Target, a bacterial SCP2 domain-containing protein: MDVKKIFEIMPSRYNGGAASKPTVYYFSVGDNKYTVKLGETCEVENGKTVDNANVILKTTDKIFLNMVLHGKLPGPIDIARGKIKTNDPGALQKLREWFDFSQ

Starting binder, an antibody Fv: VH: QVQLVQSGAEVKKPGASVKVSCKAFGYTFTDYLIHWVRQAPGQGLEWVGWINLFNGKTKYAQKFQGRVTMTRDTSISTAYMELSRLRSDDTAVYYCARGKTAISTTILGVWGQGTMVTVSS VL: DIQMTQSPSSVSASVGDRVTIACRASQDISNKLNWYQQRPGKAPQLLIYAANNLESGVPSRFSGSGSGTDFTLTINSLQPEDFATYYCQQYYSSPLTFGGGTKLEIK

Computed backbone of the complex, before any changes:
């Protein structure tokens, strides 16, 4: 399962109602960019469709897939090398809590 | 080859229930949501609700809350809509519909052929 | 709930005519509007999504325009197969709502 597939199925894999307020995420995962609106449902748009997302997450394909598929958080070396950037570090835990990417 | 195939026409008495099926072909069933939309004879389209086929979560239009139940059986790629306490104004063609893509869940790009449900005394 | 109002409710036209169908939303829905065609005895089919994007396989004589509250479906050079009922549908918020439909009849 690759990054494009993860975002494709994101609406069906969202544990609905997890976000108490509508929250807009901007994901930049390698070459893939998505705007995701979370609330009662999950809505996904290609690219950056808002200027003021509440949560921004920029990372590599490898780090993203390890987090969402294997529950593996980035290590200190990856953080130190700037391979993951976010304005909300708790967003990583929310990805694991709010989505079920099991097969 | 993406296709939704629905169960056959039903005739019911007021107060009864009906369960309509919608079998999916040609795509990964659990990646999508299914919407149910009805159309009374000579009338427009009315949204009934949706079901998430992966986890079974549902959203119903308020007018159907308490009378509609949507379920699925992932082993046979089939979604169901059950409507109880039928009234004559429930007479309609009931459609299942899938999003254009798994992301475009509310742009209804794939439709079943419809199931006529007639409620008469 | 967002109410969708279509006008006219019916229109009589000839092959080759240009036909315009209007859809108005009770509030701003951005570009979150779809158009469907329904031929007699058939399920609806997606024509246009996000106000102005033509679905794959739909003839170029169909076009959509508008944003906010006022939207238009235009059919240039009407063909015999275009005699059907047309519905708009908003997807800005739940519940999904449809216009009342516009029946296009042969003159």
């Amino acid at each position: 399962m690759d990054v494009k597939k993860i975002f494709e199925i994101m609406p069906s894999r969202y544990n609905g109602g997890a976000a108490s307020k509508p929250t807009v995420y901007y994901f930049s995962v390698g070459d893939n960019k998505y705007t995701v609106k979370l609330g009662e449902t999950c809505e996904v748009e290609n690219g950056k469709t808002v200027d003021n997302a509440n949560v921004i997450l920029k990372t590599t394909d490898k780090i993203f897939l390890n987090m969402v598929l294997h529950g593996k958080l980035p290590g200190p070396i990856d953080i130190a090398r700037g391979k993951i950037k976010t304005n909300d570090p708790g967003a990583l835990q929310k990805l694991r809590e709010w989505f079920d990417f099991s097969q | 080859q993406v296709q939704l195939v629905q169960s056959g026409a039903e005739v019911k008495k007021p107060g009864a229930s009906v369960k309509v099926s919608c079998k999916a072909f040609g795509y990964t069933f659990t990646d999508y949501l299914i919407h149910w939309v009805r159309q009374a004879p000579g009338q427009g389209l009315e949204w009934v609700g949706w079901i998430n086929l992966f986890n079974g979560k549902t959203k119903y239009a308020q007018k159907f809350q308490g009378r509609v139940t949507m379920t699925r059986d992932t082993s046979i790629s089939t979604a169901y809509m059950e409507l109880s306490r039928l009234r004559s104004d429930d007479t309609a063609v009931y459609y299942c519909a899938r999003g254009k893509t798994a992301i475009s869940t509310t742009i209804l790009g794939v439709w079943g052929q419809g199931t006529m449900v007639t409620v008469s005394s | 709930d967002i109410q969708m109002t279509q006008s006219p409710s019916s229109v009589s036209a000839s092959v080759g005519d240009r036909v315009t169908i209007a859809c108005r939303a009770s509030q701003d829905i951005s570009n979150k509007l779809n158009w469907y065609q329904q031929r007699p005895g058939k399920a609806p089919q997606l024509l246009i999504y996000a106000a102005n994007n033509l679905e794959s396989g739909v003839p170029s004589r169909f076009s959509g325009s508008g944003s906010g509250t006022d939207f238009t479906l235009t059919i240039n050079s009407l063909q015999p197969e275009d005699f059907a009922t047309y519905y708009c549908q908003q997807y800005y918020s739940s519940p999904l709502t449809f216009g009342g439909g516009t029946k296009l009849e042969i003159k």

The site on the target includes a helical stretch from Lys5 to Arg13, the loop that follows it, a loop and strand from Glu40 to Asn46, and Asp100. Binder residues are marked HC (heavy chain) or LC (light chain), and unmarked residues belong to the target. Numbering runs sequentially along each chain. All structures and binding effects here are computed, not measured.

Each candidate is made from the parent, the best design so far, and replaces it only if predicted to bind better.

## HC Ala102Asn

Q: HC Ala102, in CDR-H3, rests against Glu8. Could HC Ala102Asn weaken the interaction?

A: Yes, it likely weakens it greatly, so the parent stays. The asparagine hydrogen-bonds to the Glu8 backbone, but HC Asp31 loses contact with Ile9 and Ser12, and HC Leu33 with Ser12. The larger side chain may shift the binder along the helix, costing more than it gains.

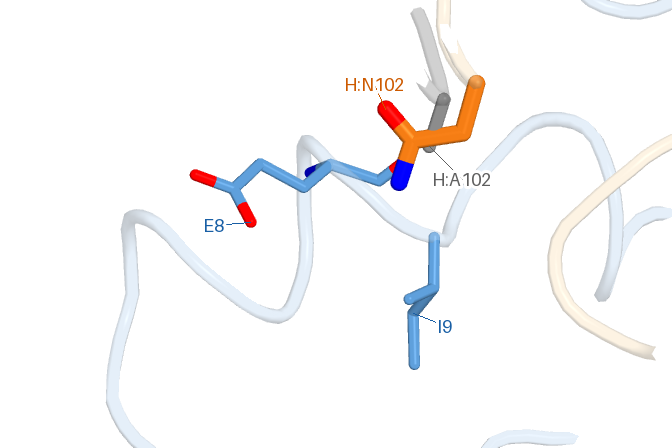
HC Ala102Asn, with the old side chain gray, the new one orange, and target Glu8 and Ile9 blue. Throughout, dashed lines are the polar contacts of just the one model drawn; some don't hold up in repeat predictions, and the text doesn't count them.

## HC Phe54Asn

Q: HC Phe54, in CDR-H2, lies against Ser12, Arg13 and Asp100. True or false: HC Phe54Asn makes a weaker binder?

A: True, it is predicted to be weaker, and is dropped. Asparagine still meets Ser12 and Arg13 but misses Asp100, suggesting that the broad ring covers this patch better.

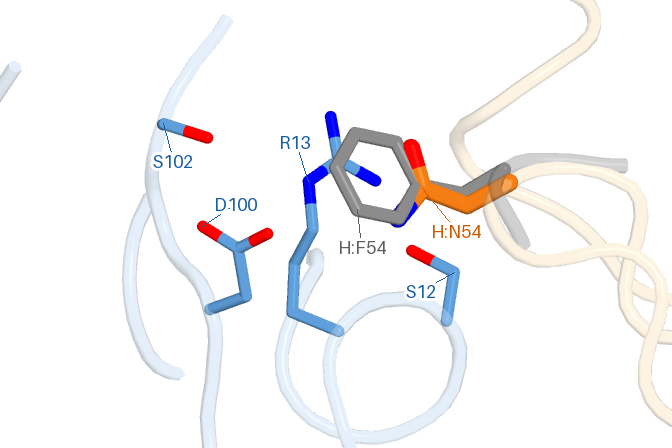
HC Phe54Asn with target Ser12, Arg13 and Asp100.

## HC Lys57Tyr

Q: HC Lys57, in CDR-H2, hydrogen-bonds to the Gly16 backbone. How is binding affected by HC Lys57Tyr?

A: Hardly at all in the prediction, so lysine stays. Tyrosine trades the hydrogen bond for packing against Asn15 and Gly16, apparently an even exchange.

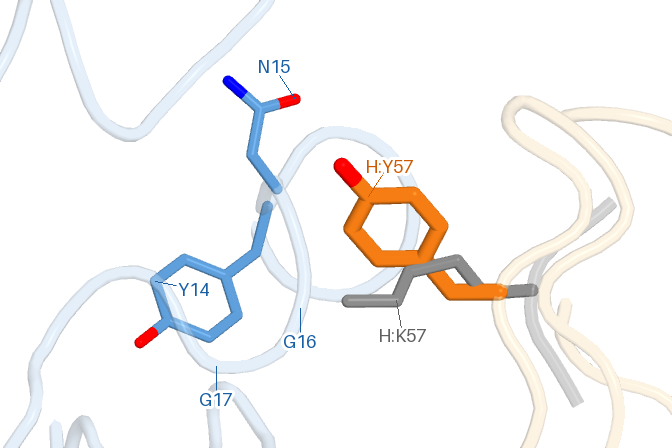
HC Lys57Tyr beside target Asn15 and Gly16.

## HC Leu33Thr, Lys57Glu and Ala102Asp

Q: HC Leu33 touches Ser12, HC Lys57 bonds to Gly16, and HC Ala102 meets Glu8. Are HC Leu33Thr, Lys57Glu and Ala102Asp together likely to make the binder stickier?

A: No, likely far less sticky, and the parent stands. The complex cannot be modelled reliably. Adding negative charges near Glu8 and Glu40 may cause repulsion, though no single substitution can be blamed.

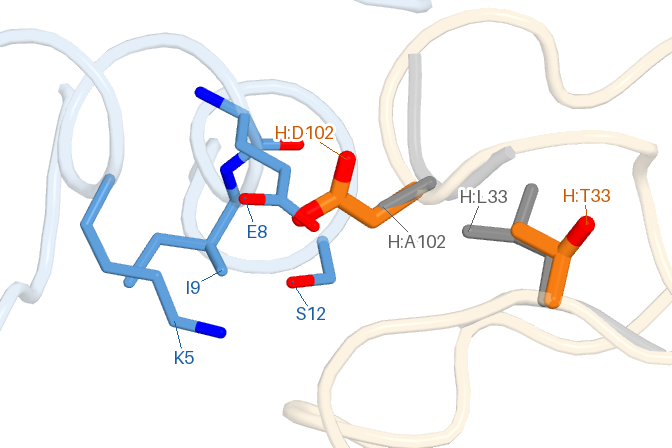
HC Ala102Asp and Leu33Thr laid onto the parent's pose, with target Lys5, Glu8, Ile9 and Ser12.

## HC Leu33His, Phe54Asp and Lys57Thr

Q: HC Leu33 meets Ser12, HC Phe54 spans Ser12, Arg13 and Asp100, and HC Lys57 reaches Gly16. Is it true, as my colleague thinks, that combining HC Leu33His, Phe54Asp and Lys57Thr gives poorer binding?

A: Yes, far poorer binding is predicted, and none is kept. No dependable binding geometry emerges to explain it. One possible cost is replacing an aromatic ring with a carboxylate near Asp100.

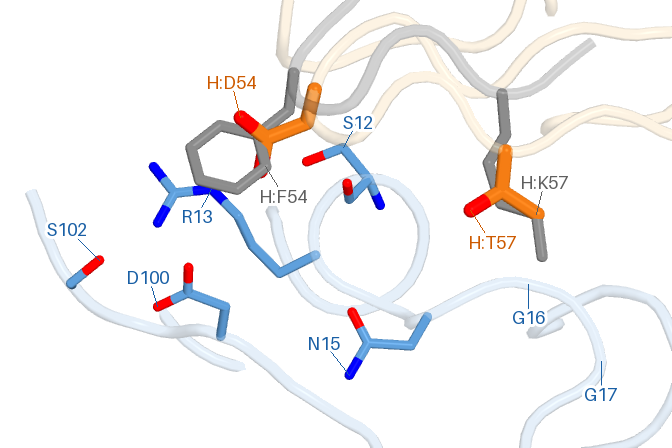
HC Phe54Asp and Lys57Thr with target Ser12, Arg13, Gly16 and Asp100.

## HC Leu33Tyr

Q: HC Leu33, in CDR-H1, sits against Ser12. Could HC Leu33Tyr weaken the interaction?

A: Unlikely; it should strengthen it, and this candidate becomes the parent. Tyrosine keeps the Ser12 contact, lies against Pro11 and hydrogen-bonds to the Pro11 backbone. The gain probably comes from pairing a ring, which suits proline's nonpolar surface, with a hydroxyl that can reach a backbone carbonyl.

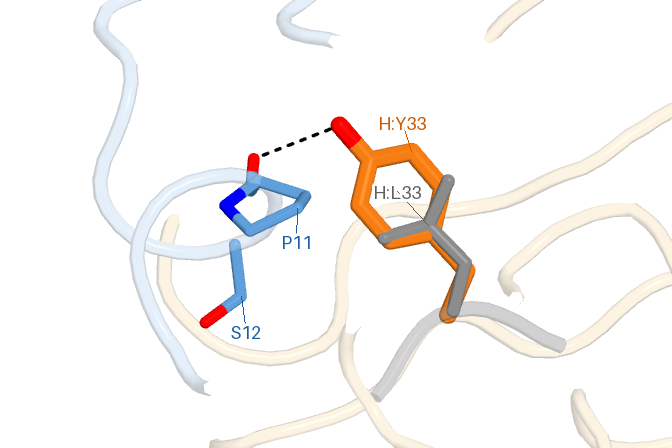
HC Leu33Tyr with target Pro11 and Ser12.

## HC Tyr33Met

Q: HC Tyr33 now engages Pro11 and Ser12. True or false: HC Tyr33Met makes a weaker binder?

A: True, predicted binding weakens, so tyrosine stays. Methionine only grazes Pro11 and lacks the hydrogen bond. As with leucine, a hydrophobic chain seems a poor stand-in for the ring and hydroxyl.

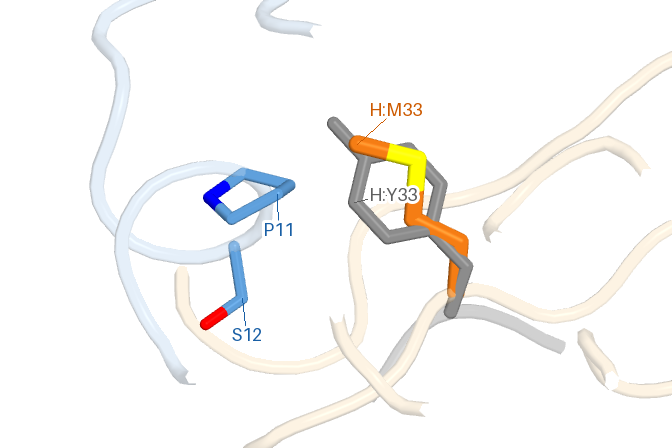
HC Tyr33Met with target Pro11 and Ser12.

## HC Asn52Gln

Q: HC Asn52, in CDR-H2, touches Ser12 and hydrogen-bonds to its backbone. How is binding affected by HC Asn52Gln?

A: It isn't, really, as modelled, and asparagine remains. The longer glutamine bonds to the backbones of Pro11, Ser12 and Tyr14, but HC Asp31, HC Tyr33 and HC Phe54 lose their Ser12 contacts. The gains and losses appear to cancel.

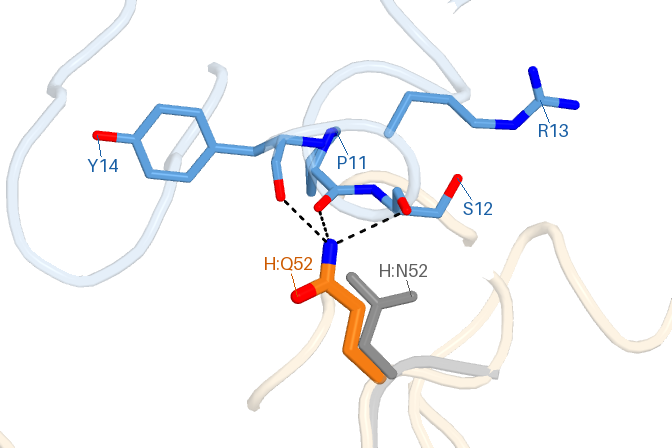
HC Asn52Gln beside target Pro11 to Tyr14.

## HC Tyr32Lys, Phe54Tyr and Lys57Leu

Q: HC Tyr32, in CDR-H1, brushes Ser12, HC Phe54 covers Ser12, Arg13 and Asp100, and HC Lys57 bonds to Gly16. Are HC Tyr32Lys, Phe54Tyr and Lys57Leu likely to make the binder stickier?

A: No, likely much less sticky, and all are discarded. The new tyrosine adds a hydrogen bond to Asp100, but the lysine only skims Glu8 and the leucine Gly16. HC Ile103 also comes away from Phe7 and Glu8, so the combination may unsettle CDR-H3.

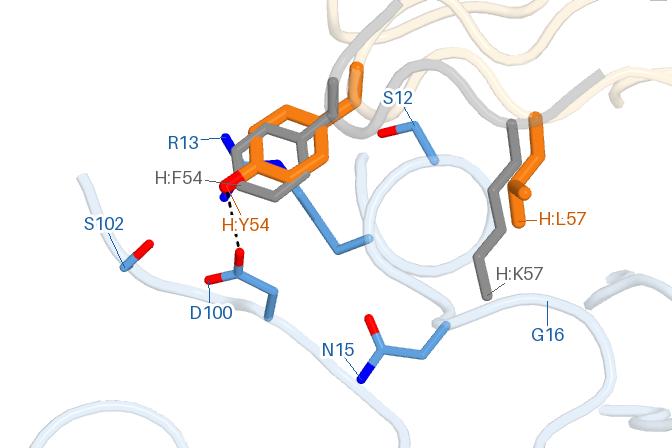
HC Phe54Tyr and Lys57Leu with target Ser12, Arg13, Gly16 and Asp100.

## HC Tyr32Thr, Asn52Asp and Ala102Phe

Q: HC Tyr32 brushes Ser12, HC Asn52 bonds to its backbone, and HC Ala102 meets Glu8. My colleague expects poorer binding from HC Tyr32Thr, Asn52Asp and Ala102Phe together. Do you agree?

A: Yes, computed binding is far poorer, so the parent stays. With no trustworthy model of this complex, the cause is uncertain. Aspartate lacks asparagine's hydrogen-bond donor, and phenylalanine may crowd the helix.

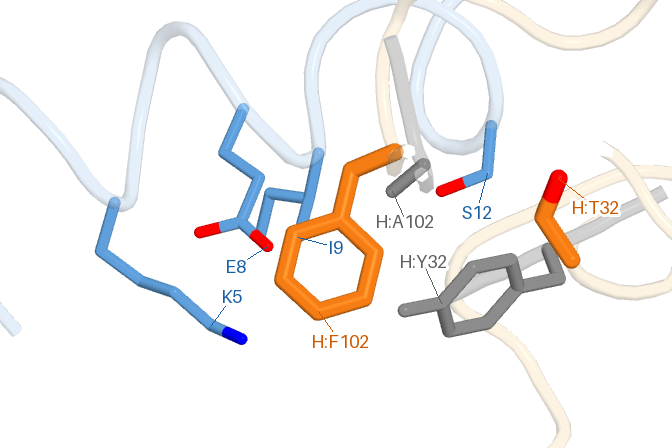
HC Ala102Phe and Tyr32Thr laid onto the parent's pose, with target Lys5, Glu8, Ile9 and Ser12.

## HC Ile103Arg

Q: HC Ile103, in CDR-H3, nestles against Phe7, Glu8 and Val44. Could HC Ile103Arg weaken the interaction?

A: Unlikely; it should strengthen it, giving a new parent. Arginine still lies against Glu8 and Val44, and adds a salt bridge and backbone hydrogen bonds with Glu8, plus a hydrogen bond to Asn46. HC Thr101 and HC Ala102 now bond to Glu8 too. A long stem with a positive tip seems suited to bridging helix and strand.

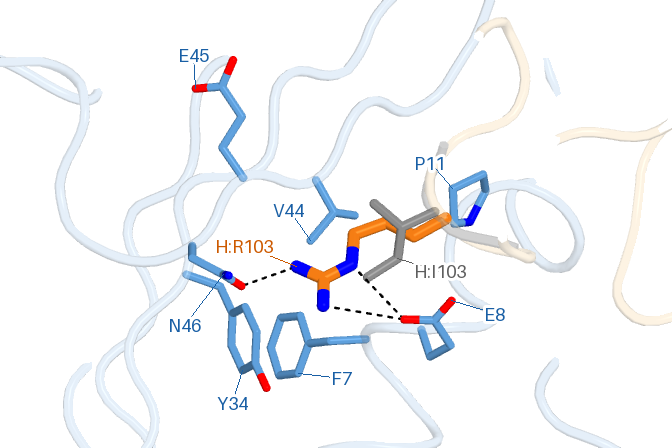
HC Ile103Arg with target Phe7, Glu8, Val44 and Asn46.

## HC Thr106Leu

Q: HC Thr106, in CDR-H3, makes no lasting contact with the target. True or false: HC Thr106Leu makes a weaker binder?

A: False; predicted binding barely shifts, and the parent is unchanged. Leucine finds no consistent partner here either, which probably explains the result.

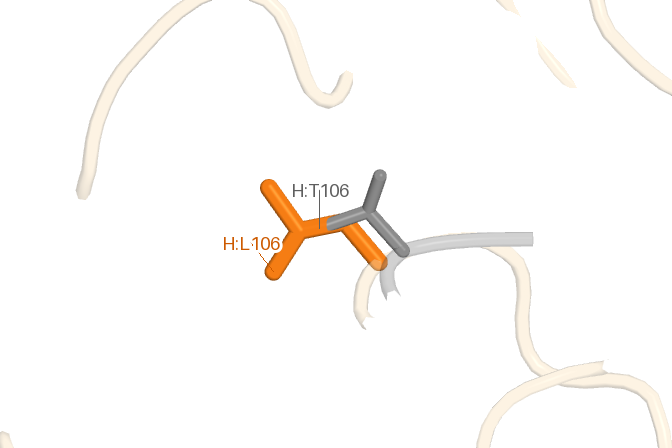
HC Thr106Leu, with no target residue close enough to be drawn.

## HC Asp31Asn, Lys57Arg and Thr106Leu

Q: HC Asp31, in CDR-H1, forms a salt bridge with Lys5, touches Ile9 and bonds through its backbone to Ser12. HC Lys57 bonds to Gly16, while HC Thr106 has no regular partner. How is binding affected by HC Asp31Asn, Lys57Arg and Thr106Leu together?

A: Positively, in the prediction, and all three pass into the new parent. HC Asn31 keeps only Ile9, HC Arg57 lies against Asn15 and bonds to the Glu40 backbone, and HC Leu106 now meets Glu43. Closer engagement around Glu40 to Glu43 may outweigh the lost salt bridge. The credit belongs to the set, since only the leucine is tested alone, where it is neutral.

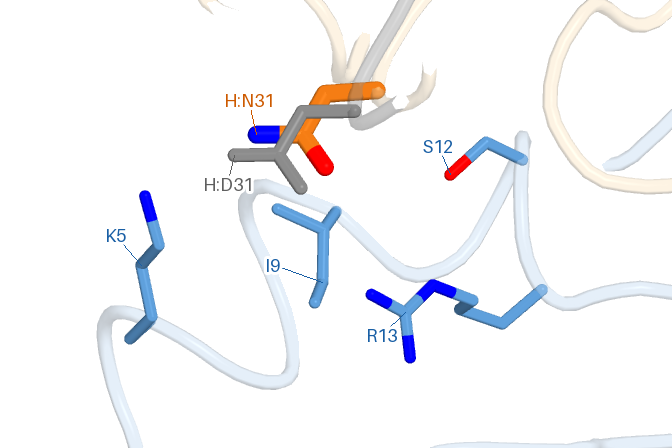
HC Asp31Asn with target Lys5, Ile9, Ser12 and Arg13.

## HC Arg57Ser

Q: HC Arg57 links Asn15 and the Glu40 backbone. Is HC Arg57Ser likely to make the binder stickier?

A: No, likely less sticky, so arginine stays. Serine holds on to neither residue, presumably because it is too short, and HC Asn55 loses its bond to the Tyr14 backbone. A new bond from LC Ser94 to Glu40 apparently cannot compensate.

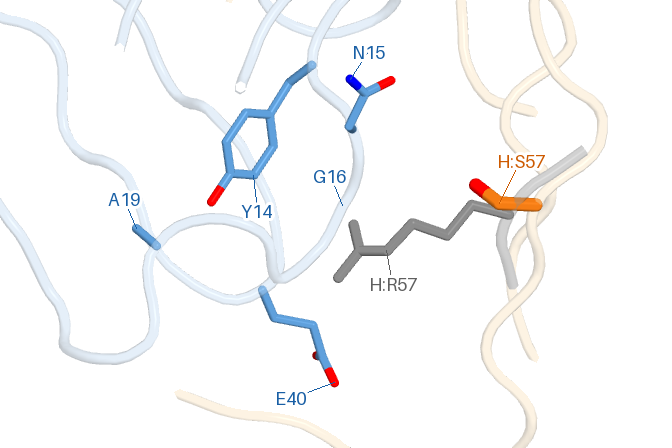
HC Arg57Ser with target Tyr14, Asn15, Gly16 and Glu40.

## HC Thr105Asp

Q: HC Thr105, in CDR-H3, touches Pro11 and Glu43, bonding to the latter through both side chain and backbone. Is it true, as my colleague suspects, that the HC Thr105Asp candidate binds more poorly?

A: Yes, it is expected to bind far more poorly, and threonine stays. Aspartate scarcely reaches Pro11 and loses Glu43, while the HC Arg103 salt bridge to Glu8 also breaks. Swapping a hydroxyl donor for a negative charge probably turns attraction to Glu43 into repulsion.

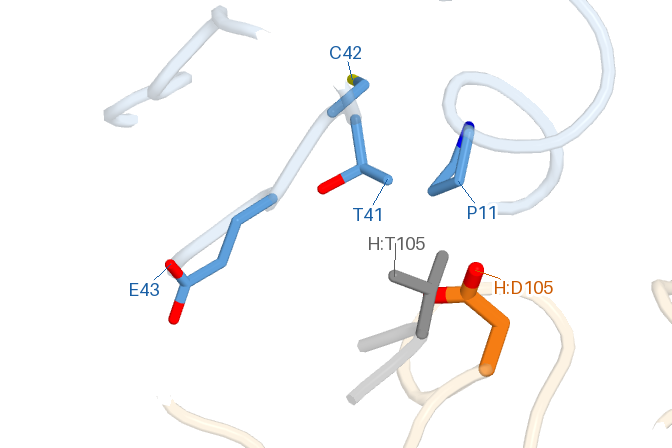
HC Thr105Asp with target Pro11, Thr41, Cys42 and Glu43.

## HC Tyr33Arg, Phe54Tyr and Arg103Ser

Q: HC Tyr33 contacts Pro11 and Thr41, HC Phe54 covers Ser12, Arg13 and Asp100, and HC Arg103 engages Phe7, Glu8, Val44 and Asn46. Could HC Tyr33Arg, Phe54Tyr and Arg103Ser weaken the interaction?

A: Yes, they likely weaken it sharply, and none is kept. HC Arg33 gains a salt bridge with Glu43 but leaves Pro11, HC Tyr54 bonds to Asp100, and HC Ser103 retains only Glu8. The lost packing may outweigh the new polar contacts, though the effects cannot be separated.

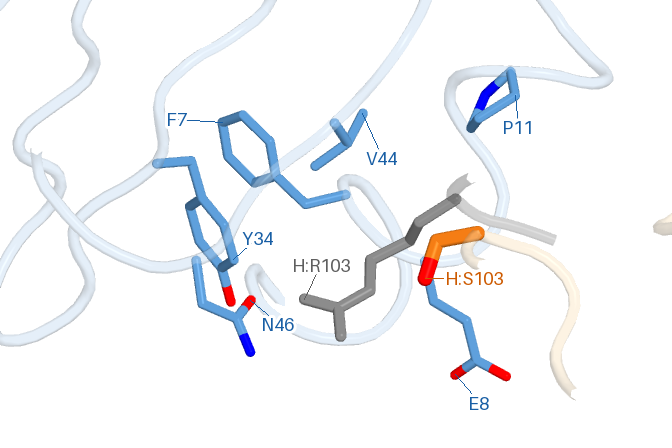
HC Arg103Ser with target Phe7, Glu8, Val44 and Asn46.

## HC Arg103Lys

Q: HC Arg103 forms a salt bridge with Glu8 and also contacts Phe7, Val44 and Asn46. True or false: HC Arg103Lys makes a weaker binder?

A: False; modelled binding is comparable, and arginine remains. Lysine preserves the packing and the Asn46 bond without the salt bridge. This suggests that reach and a hydrogen-bonding tip matter more than that particular ion pair.

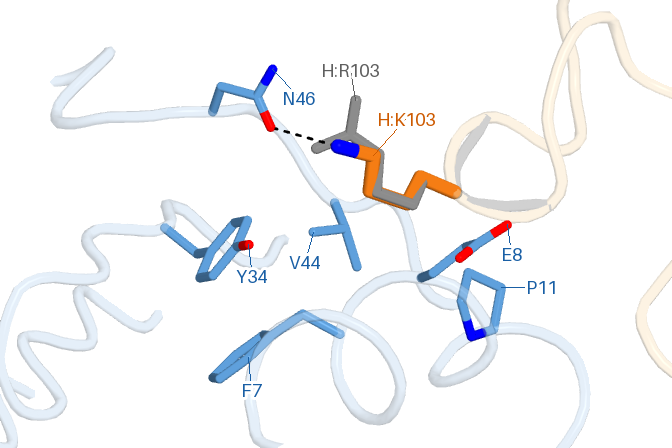
HC Arg103Lys with target Phe7, Glu8, Val44 and Asn46.

## HC Phe54Trp, Lys59Tyr and Ala102Ile

Q: HC Phe54 covers Ser12, Arg13 and Asp100, HC Lys59 in CDR-H2 forms a salt bridge with Glu40, and HC Ala102 meets Glu8. How is binding affected by HC Phe54Trp, Lys59Tyr and Ala102Ile?

A: Negatively, as computed, so the parent stands. Tryptophan exchanges Asp100 for Gln103, tyrosine touches Glu40 without a salt bridge, and isoleucine still meets Glu8. HC Asn31 loses Ile9, but HC Arg57 takes over the Glu40 salt bridge, so the contacts offer no clear culprit.

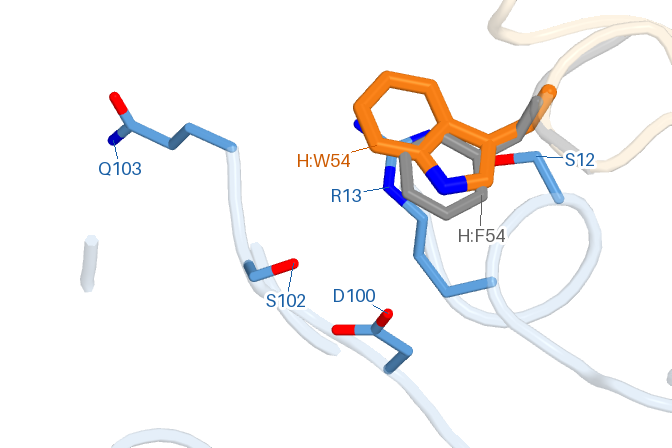
HC Phe54Trp with target Ser12, Arg13, Asp100 and Gln103.

## The resulting design

The best design overall: VH: QVQLVQSGAEVKKPGASVKVSCKAFGYTFTNYYIHWVRQAPGQGLEWVGWINLFNGRTKYAQKFQGRVTMTRDTSISTAYMELSRLRSDDTAVYYCARGKTARSTLILGVWGQGTMVTVSS VL: DIQMTQSPSSVSASVGDRVTIACRASQDISNKLNWYQQRPGKAPQLLIYAANNLESGVPSRFSGSGSGTDFTLTINSLQPEDFATYYCQQYYSSPLTFGGGTKLEIK

It carries HC Asp31Asn, Leu33Tyr, Lys57Arg, Ile103Arg and Thr106Leu. It is predicted to bind far better than the starting binder, and its interface is modelled with confidence.

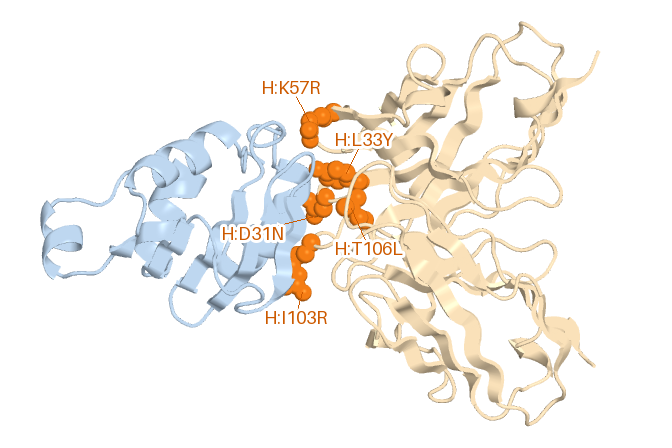
The whole final complex, with the target pale blue, the binder pale orange, and side chains that differ from the start as orange spheres.

## What this target wants

The predictions favor a binder that holds the helical stretch and the neighboring strand together. The clearest preferences are tyrosine at HC 33, offering a ring and hydroxyl to Pro11, and a long, positive arginine or lysine at HC 103, reaching from Glu8 to Val44 and Asn46. They also favor threonine at HC 105 to bond with Glu43, phenylalanine at HC 54 across Ser12, Arg13 and Asp100, and a long side chain such as arginine at HC 57. Either asparagine or glutamine serves at HC 52. HC Lys59 and LC Lys32 pair with Glu40 and Glu45, though neither is tested alone.

The predictions argue against shortening the side chains at HC 54 and HC 57, and against enlarging HC Ala102, although only asparagine is tried there on its own. New acidic side chains are also best avoided on this glutamate-rich site: every candidate that adds one is predicted to bind far worse, with HC Thr105Asp the one isolated case.